The starting design is an antibody Fv modelled against a Ner winged helix-turn-helix DNA-binding domain-containing protein from Gammaproteobacteria.

Target sequence: MMQQDWQSADIIAALKKRGTLLTAVSRNAGLASSTLTNALNRRWPKGERLIAEALGIAPEQIWPSRYR

Starting design: VH: QVQLVQSGAEVKKPGASVKVSCKASGYTSEYGFVHWVRQAPGQGLEWMGTIFLNSGTANYAQKFQGRVSMTRDTSTSTVYMELSSLRYEDTAVYYCARGSNSVIPPPGGPSIDLLVYWGQGTLVTVSS VL: QSVLTQPASVSGSPGQSITISCTGTSSDVGNLDYVSWYQQHPGKAPKLMIYEVSKRPSGVSSRFSGSKSGNTASLTISGLQAEDEADYYCFSVARNFIYVFGGGTKLTVL

Predicted structure:
Amino acid sequence: MMQQDWQSADIIAALKKRGTLLTAVSRNAGLASSTLTNALNRRWPKGERLIAEALGIAPEQIWPSRYR
Amino acid sequence: QVQLVQSGAEVKKPGASVKVSCKASGYTSEYGFVHWVRQAPGQGLEWMGTIFLNSGTANYAQKFQGRVSMTRDTSTSTVYMELSSLRYEDTAVYYCARGSNSVIPPPGGPSIDLLVYWGQGTLVTVSS
Amino acid sequence: QSVLTQPASVSGSPGQSITISCTGTSSDVGNLDYVSWYQQHPGKAPKLMIYEVSKRPSGVSSRFSGSKSGNTASLTISGLQAEDEADYYCFSVARNFIYVFGGGTKLTVL
Repeated sequence: MMQQDWQSADIIAALKKRGTLLTAVSRNAGLASSTLTNALNRRWPKGERLIAEALGIAPEQIWPSRYR
Repeated sequence: QVQLVQSGAEVKKPGASVKVSCKASGYTSEYGFVHWVRQAPGQGLEWMGTIFLNSGTANYAQKFQGRVSMTRDTSTSTVYMELSSLRYEDTAVYYCARGSNSVIPPPGGPSIDLLVYWGQGTLVTVSS
Repeated sequence: QSVLTQPASVSGSPGQSITISCTGTSSDVGNLDYVSWYQQHPGKAPKLMIYEVSKRPSGVSSRFSGSKSGNTASLTISGLQAEDEADYYCFSVARNFIYVFGGGTKLTVL
């Protein structure tokens, strides 16, 4: 059975558990604060890897549908 | 199930460096975290830093900034912690620890920052 | 300076309930909503007992519970047993991937 993609709210909550925010992850990567939000809305492998690293899990575990 | 096996005890002189290894078996992922925690004799636990396995970058406690280096070798599933300019107060047991390798999608899933799996500890003694 | 503060020691008799506190400052604790608690017996690596304030991992006795009020987290052990005698540490994120342990509390059973 296929795993579902994480909801954006769940990604944000998981980042908060690490004491961080999506905007902070974006800035630490040298991007504008809001840029990493684009990875929540559409396939963007670089942005997906940045979020995945901050969460400590593979991008295909967060967005199974994007890595089929 | 993950096991973390650390390198053996070390005796060092003040001013030297020590490099402790931590090898994982079982689950491995290029996207995990490994924490280093030390404990001086009769003292509490002290977080030293965390290495991000994907990028190889690390965050260090301010106390150790400039003296600690954490690295990893993905081909051997091993992380390293090197502490330089050793002092007598660096005598401690050094632990590596990882979160769960089972990441369950929220809501209510486990935190992946948990210190679930611990190595056996490595005693580093600094004496002249 | 900026640490999670725990009492140095607490004691109780078998069968009693005890509570261990963990208090931070607003500037240095980060977010106690994700505090975890570790048990350590002498000569052993720590064991995770409670995470995210009140959640219990599989295999941890229901005698262990956690709560939070304001800037203080609490670990409560009910039905105290001799095997509960150990050191207990709270642990939390301070900020952006920077973490901190409390100073530790030695629990003595009788």

Residues are numbered sequentially along each chain. The antibody sits across two stretches of the target. Its heavy chain covers target A52 to P59, its light chain covers target K16 to T20, and both reach target R18.

Every structure and every effect on binding described here is a computational prediction, not a measurement. Each variant is built on the best design so far, the template, which stays in place unless a variant beats it.

## Variant 1: beside target R18

Heavy-chain S111V replaces a CDR-H3 serine that grazes target R18. Against the template, the predicted advantage goes to the template. Valine also only grazes R18, so the contacts don't explain the loss.

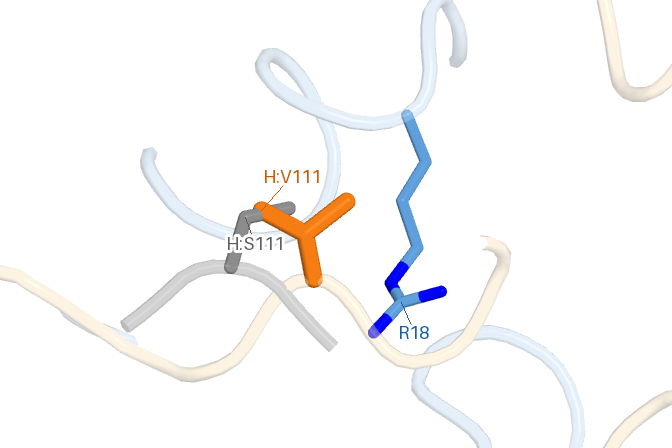
Heavy-chain S111V beside target R18, with the old side chain gray, the new one orange and the target blue. The close-ups each come from a single predicted structure, whose polar contacts are dashed; the text follows the consensus of the predictions, so the two can differ.

## Variant 2: a charge in CDR-L2

Light-chain E52Y replaces a glutamate that lies against target K17 and forms a salt bridge with it. What this does, basically, is sharply reduce predicted binding. The variant has no reliable placement on the target. Tyrosine cannot pair with lysine's positive charge as glutamate does, which likely explains the drop.

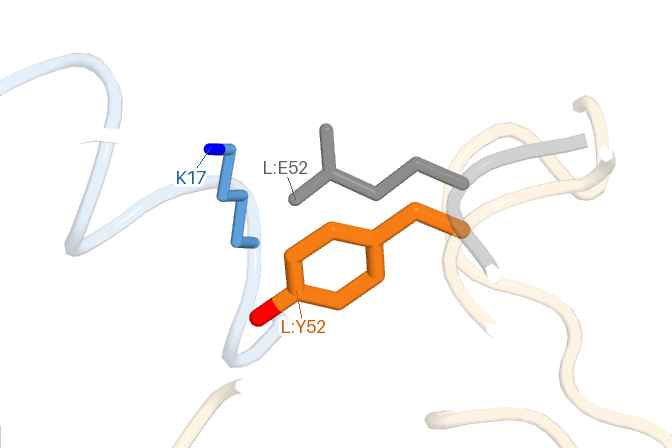
Light-chain E52Y with target K17.

## Variant 3: the CDR-L1 tyrosine

Light-chain Y34E replaces a ring resting against target K16 and K17. Predicted binding deteriorates badly, and the pose becomes uncertain. An acid near lysines sounds attractive, but their long carbon stems may need a ring to lie against.

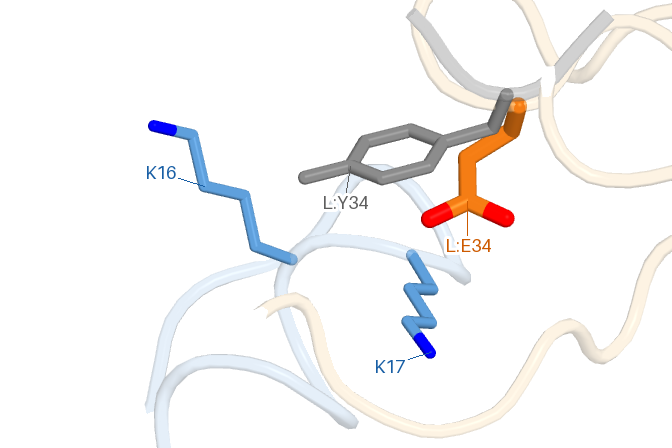
Light-chain Y34E, laid onto the earlier pose, with target K16 and K17.

## Variant 4: CDR-H2 and CDR-L3

This variant is heavy-chain S55T + light-chain F97G. S55 hydrogen-bonds to target E53, while F97 nestles against target R18, T20 and A54. Predicted binding strength is far lower than the template's, with no dependable pose. Losing the whole ring seems the likelier cause, though neither swap is tried alone.

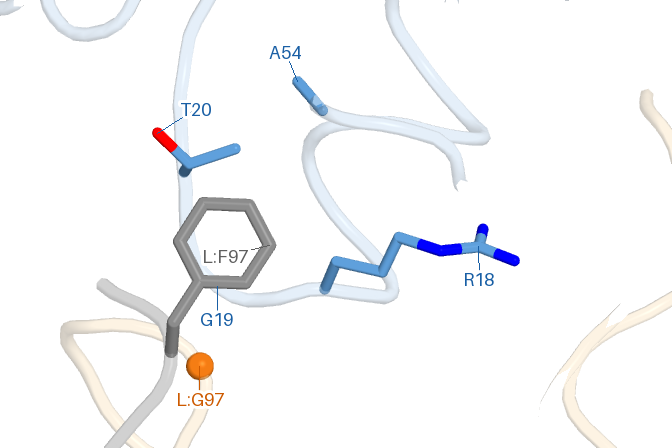
Light-chain F97G with target R18, G19, T20 and A54.

## Variant 5: two serines

In heavy-chain P107S + light-chain R95S, the proline has no lasting target contact and the arginine brushes target G19. The predicted advantage goes to the variant, which becomes the template.

Neither serine adds a contact. Instead, heavy-chain P110 settles against target A13 and A14, and heavy-chain I112 against target K17. Light-chain Y34 leaves target K16, and light-chain E52 lies less snugly against K17. A reseated CDR-H3 may explain the gain, but neither swap can claim it alone.

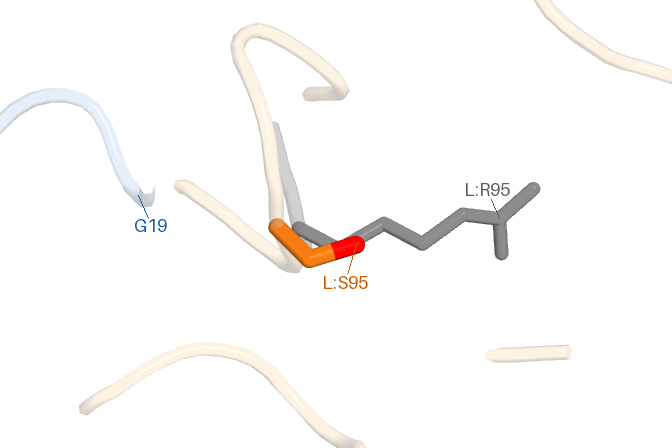
Light-chain R95S with target G19.

## Variant 6: around the rim

Next comes heavy-chain F52Y + V103I + P106K with light-chain N96R. The heavy-chain residues touch target E53, Q61 and Q4 respectively, and N96 hydrogen-bonds to target G19 and T20. Together, the swaps cut predicted binding steeply. No trustworthy pose emerges. Added positive charge may suit this lysine- and arginine-bearing surface poorly.

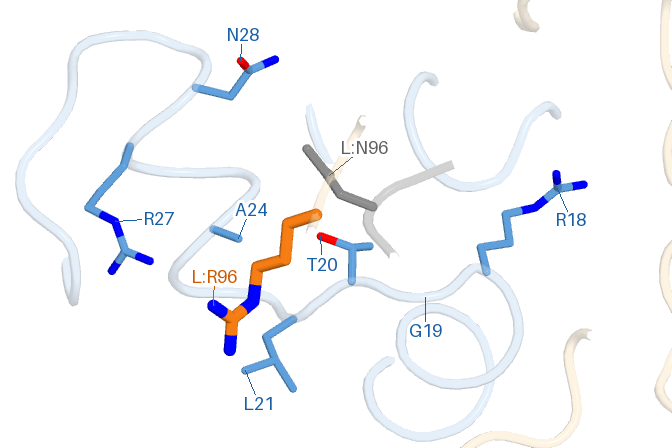
Light-chain N96R with nearby target residues, including R18, G19 and T20.

## Variant 7: hydrophobic contacts

This variant combines heavy-chain F33S + I112L with light-chain V93T + S95K. F33 spans target R18 and A54 to G56, I112 meets target K17, V93 meets target R18, and S95 skims target G19. Modelled binding deteriorates severely, leaving the placement unresolved. Serine and threonine plausibly strip nonpolar cover from R18, though the blame can't be divided.

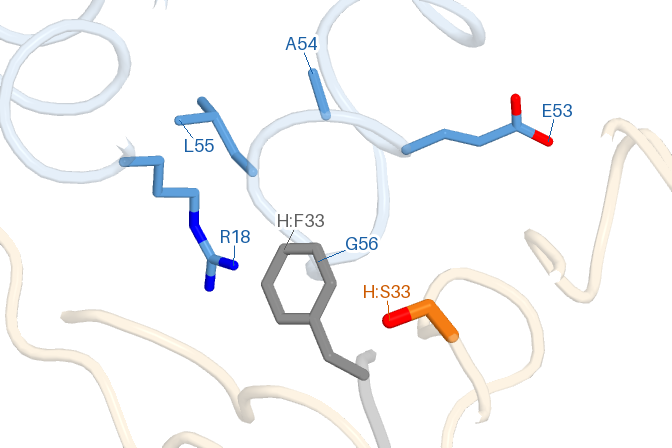
Heavy-chain F33S with target R18 and E53 to G56.

## Variant 8: both third loops

Here heavy-chain F52H + I112S joins light-chain N96K + F97W. F52 touches target E53 and I112 target K17. N96 hydrogen-bonds to target G19 and T20, and F97 holds target R18, T20 and A54. Predicted binding comes out far below the template's.

Heavy-chain S112 gains hydrogen bonds to target R18 and L55, and heavy-chain D113 gains a salt bridge to R18. But light-chain K96 and W97 lose their predecessors' hydrogen bonds and the contact with T20, which may outweigh those gains.

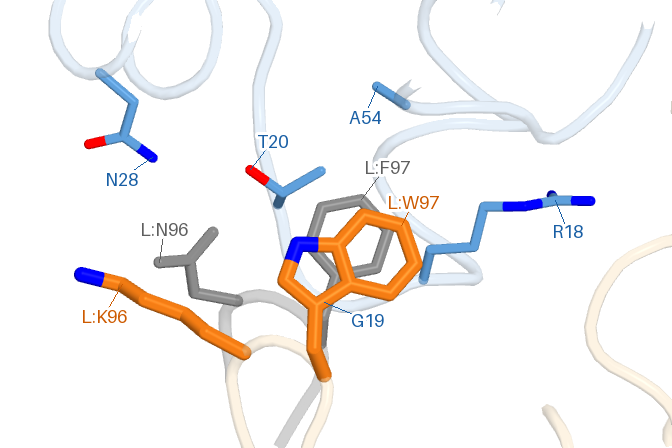
Light-chain F97W + N96K with target R18 to T20, N28 and A54.

## Variant 9: across the heavy chain

The swaps are heavy-chain Y31L + S55Y + P110K + D113I. Y31 covers target A52, E53 and I57 to P59, and S55 hydrogen-bonds to E53. P110 rests on target W6, D10, A13 and A14, and D113 grazes target R18. The template has a large predicted advantage.

L31 keeps only I57 and A58, K110 merely brushes target K17, and light-chain E52 loses its salt bridge. Y55 reaches target R49, but that apparently cannot repay so much lost surface.

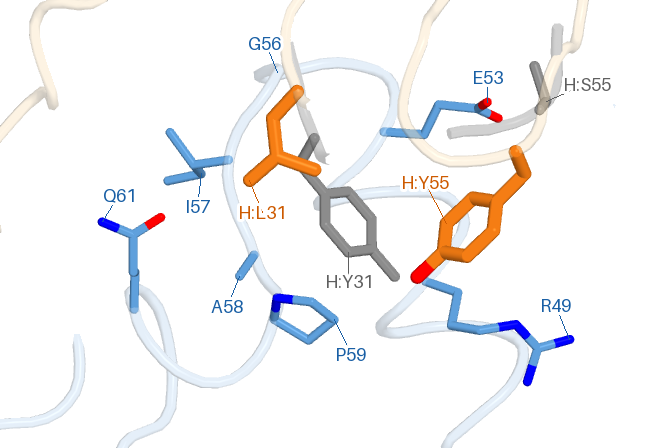
Heavy-chain Y31L + S55Y with target residues including R49, E53 and I57 to P59.

## Variant 10: two light-chain swaps

Light-chain Y34H + V93I changes residues touching target K17 and R18 respectively. The pair reduces predicted binding. I93 adds target G19, but H34 hardly reaches K17, and heavy-chain P110 loses target W6 and its backbone hydrogen bond to K17. A looser hold on that lysine is a plausible cause.

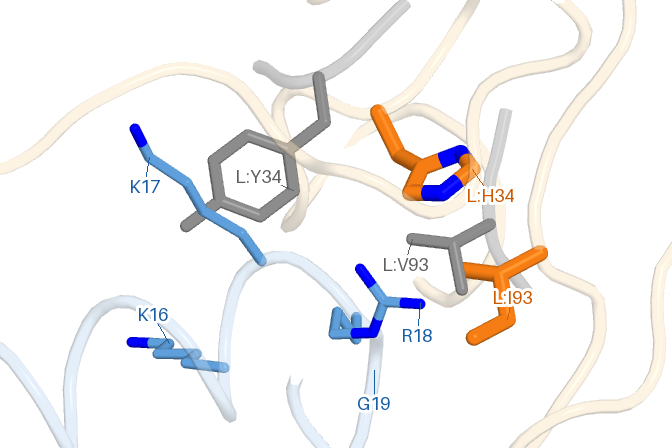
Light-chain V93I + Y34H with target K16 to G19.

## Variant 11: CDR-H2 and CDR-H3

In heavy-chain F52M + N54G + S102F + D113P, F52 leans on target E53, D113 skims target R18, and the others have no stable contact. Predicted binding improves, and all four swaps enter the template.

F102 tucks against target W6, A14, L55 and I57, a hydrophobic patch well suited to a ring. Heavy-chain G32 also gains a backbone hydrogen bond to target G56, while M52 and G54 only graze E53. The ring is a tempting explanation, but it isn't isolated.

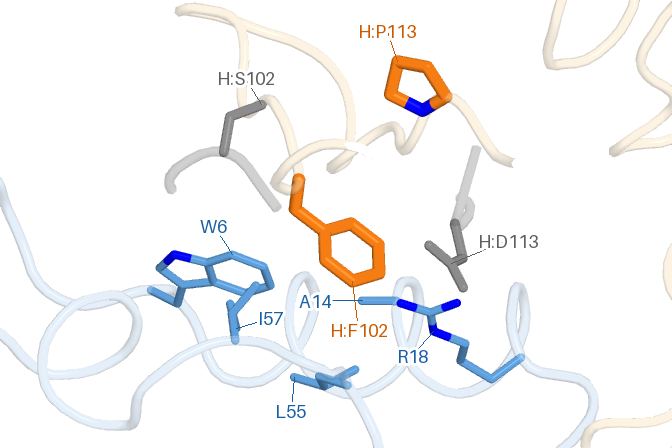
Heavy-chain S102F + D113P, with the old binder laid onto the new pose, near target W6, A14, R18, L55 and I57.

## Variant 12: the base of CDR-H3

Heavy-chain G99E replaces a glycine with no persistent target contact. Predicted binding strength is higher than the template's, so the swap is carried forward. E99 forms a salt bridge with target R18, and giving that enclosed charge a partner likely explains the gain. It comes even though heavy-chain F102 slips off target W6 and A14 and G32 loses its hydrogen bond.

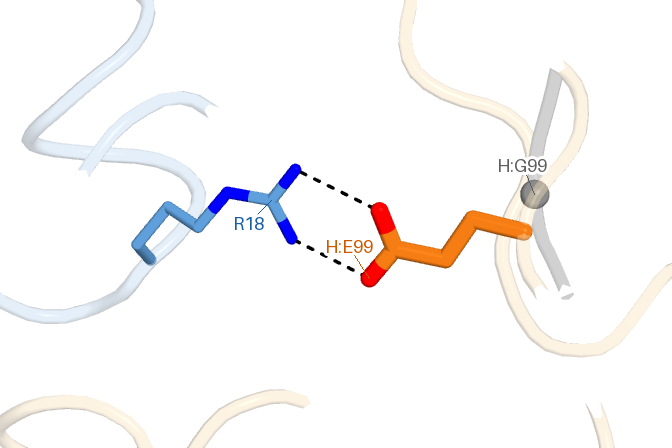
Heavy-chain G99E with target R18.

## Variant 13: mostly the light chain

This one is heavy-chain G32D with light-chain V29F + Y34L + N96D. G32 skims target G56, V29 has no regular contact, Y34 again touches target K16 and K17, and N96 bonds to target G19 and T20. The predicted advantage stays with the template. D96 preserves those hydrogen bonds, but L34 loses K16 and light-chain V93 leaves target R18. Thinner packing may be responsible.

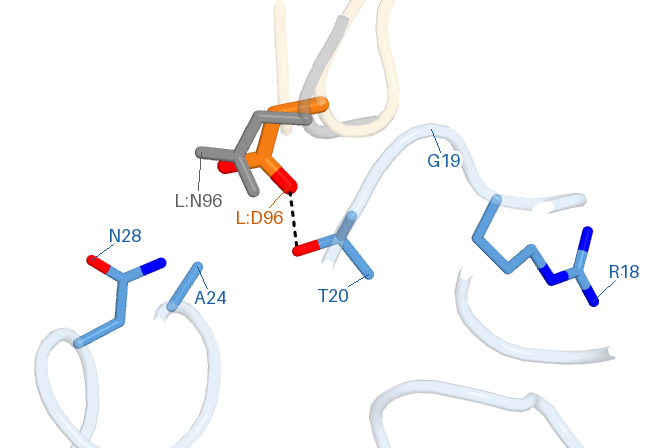
Light-chain N96D with target R18 to T20, A24 and N28.

## Variant 14: a ring and its surroundings

The swaps are heavy-chain E30D + F33H + T57K with light-chain S95R. F33 contacts target R18, A54 and G56, S95 brushes target R18 and G19, and the others sit clear. They leave predicted binding about as it was, so the template stays. H33 gives up A54 but hydrogen-bonds to R18 and the backbone of target E53, perhaps an even trade.

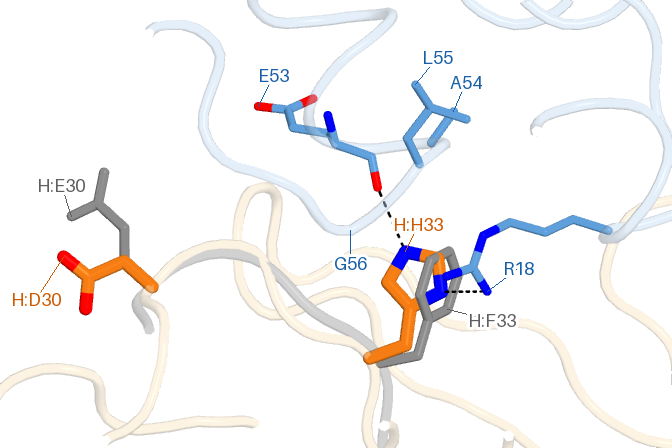
Heavy-chain F33H + E30D with target R18 and E53 to G56.

## Variant 15: changes in size

Heavy-chain G54R + L114F comes with light-chain Y34W + F97L. G54 grazes target E53 and L114 target R18. Y34 lies along target K16 and K17, and F97 against target R18, T20 and A54. Predicted binding deteriorates sharply. Heavy-chain R54 lands near the like-charged target R49, W34 loses K16, and L97 loses A54. Any of these could outweigh F114's new packing against R18.

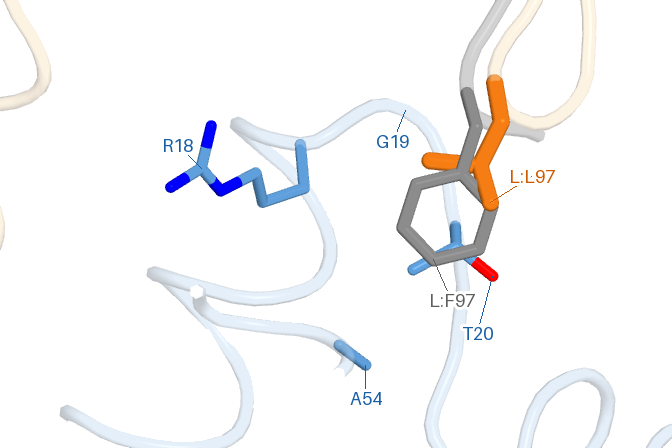
Light-chain F97L with target R18 to T20 and A54.

## Variant 16: one hydroxyl

Light-chain Y34F removes the hydroxyl from the ring beside target K16 and K17. Predicted binding strength is about level with the template, which keeps its tyrosine. Phenylalanine retains both contacts, suggesting that the six-membered ring does the work.

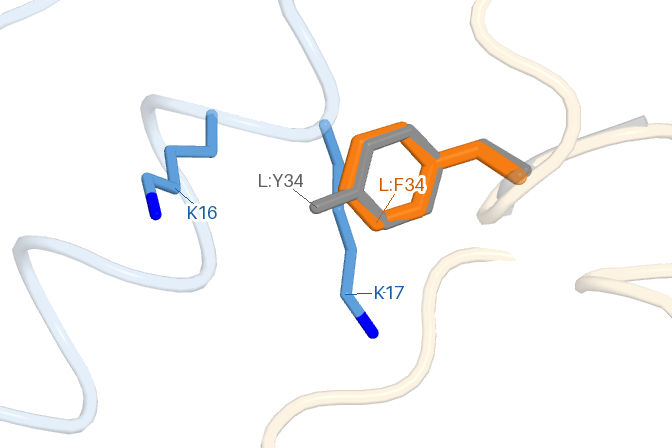
Light-chain Y34F with target K16 and K17.

## Variant 17: neighbours in CDR-H1

In heavy-chain Y31E + G32Y, the tyrosine covers target A52, E53 and G56 to P59, while the glycine brushes G56. The predicted advantage goes heavily to the template, and the variant finds no convincing pose. Glutamate may be a poor match for this largely nonpolar patch, or the new tyrosine may crowd G56.

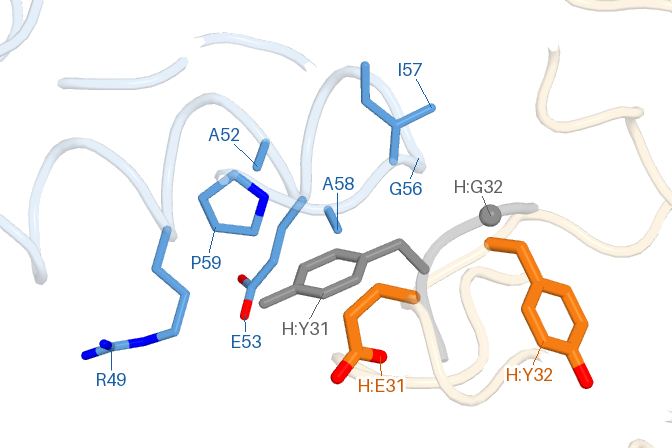
Heavy-chain Y31E + G32Y with target R49, A52, E53 and G56 to P59.

## What this target wants

The best design is variant 12, carrying heavy-chain F52M + N54G + G99E + S102F + P107S + D113P and light-chain R95S. It is predicted to bind far better than the start, with a confidently modelled interface.

Final design: VH: QVQLVQSGAEVKKPGASVKVSCKASGYTSEYGFVHWVRQAPGQGLEWMGTIMLGSGTANYAQKFQGRVSMTRDTSTSTVYMELSSLRYEDTAVYYCARESNFVIPPSGGPSIPLLVYWGQGTLVTVSS VL: QSVLTQPASVSGSPGQSITISCTGTSSDVGNLDYVSWYQQHPGKAPKLMIYEVSKRPSGVSSRFSGSKSGNTASLTISGLQAEDEADYYCFSVASNFIYVFGGGTKLTVL

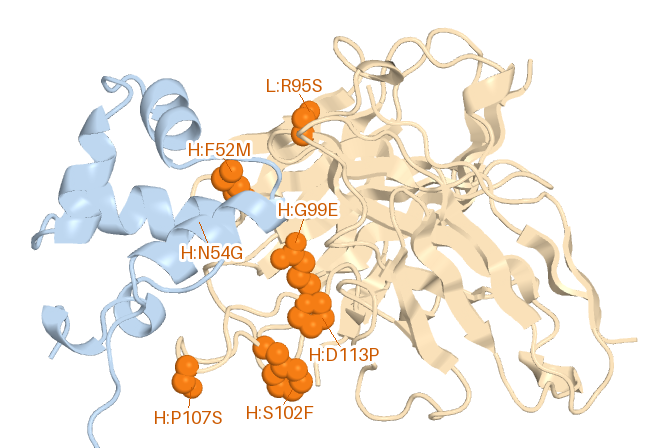
The final complex, with the target pale blue, the binder pale orange and side chains that differ from the start as orange spheres.

The predictions favor an acid for each of two neighbouring target charges: light-chain E52 for K17 and heavy-chain E99 for R18. They also favor rings around them. Tyrosine or phenylalanine suits light-chain 34, and phenylalanine or perhaps histidine suits heavy-chain 33.

On evidence from combined swaps, they favor keeping light-chain F97 against target R18, T20 and A54, heavy-chain Y31 over the target's I57 to P59 patch, and heavy-chain P110 along the target helix bearing A13 and A14. Light-chain N96 anchors target G19 and T20 with hydrogen bonds.

They disfavor removing the acid at light-chain 52, putting one at light-chain 34, or using valine at heavy-chain 111. More tentatively, avoid trading the interface rings for non-aromatic side chains, and avoid positive charge at light-chain 96 or near target R49.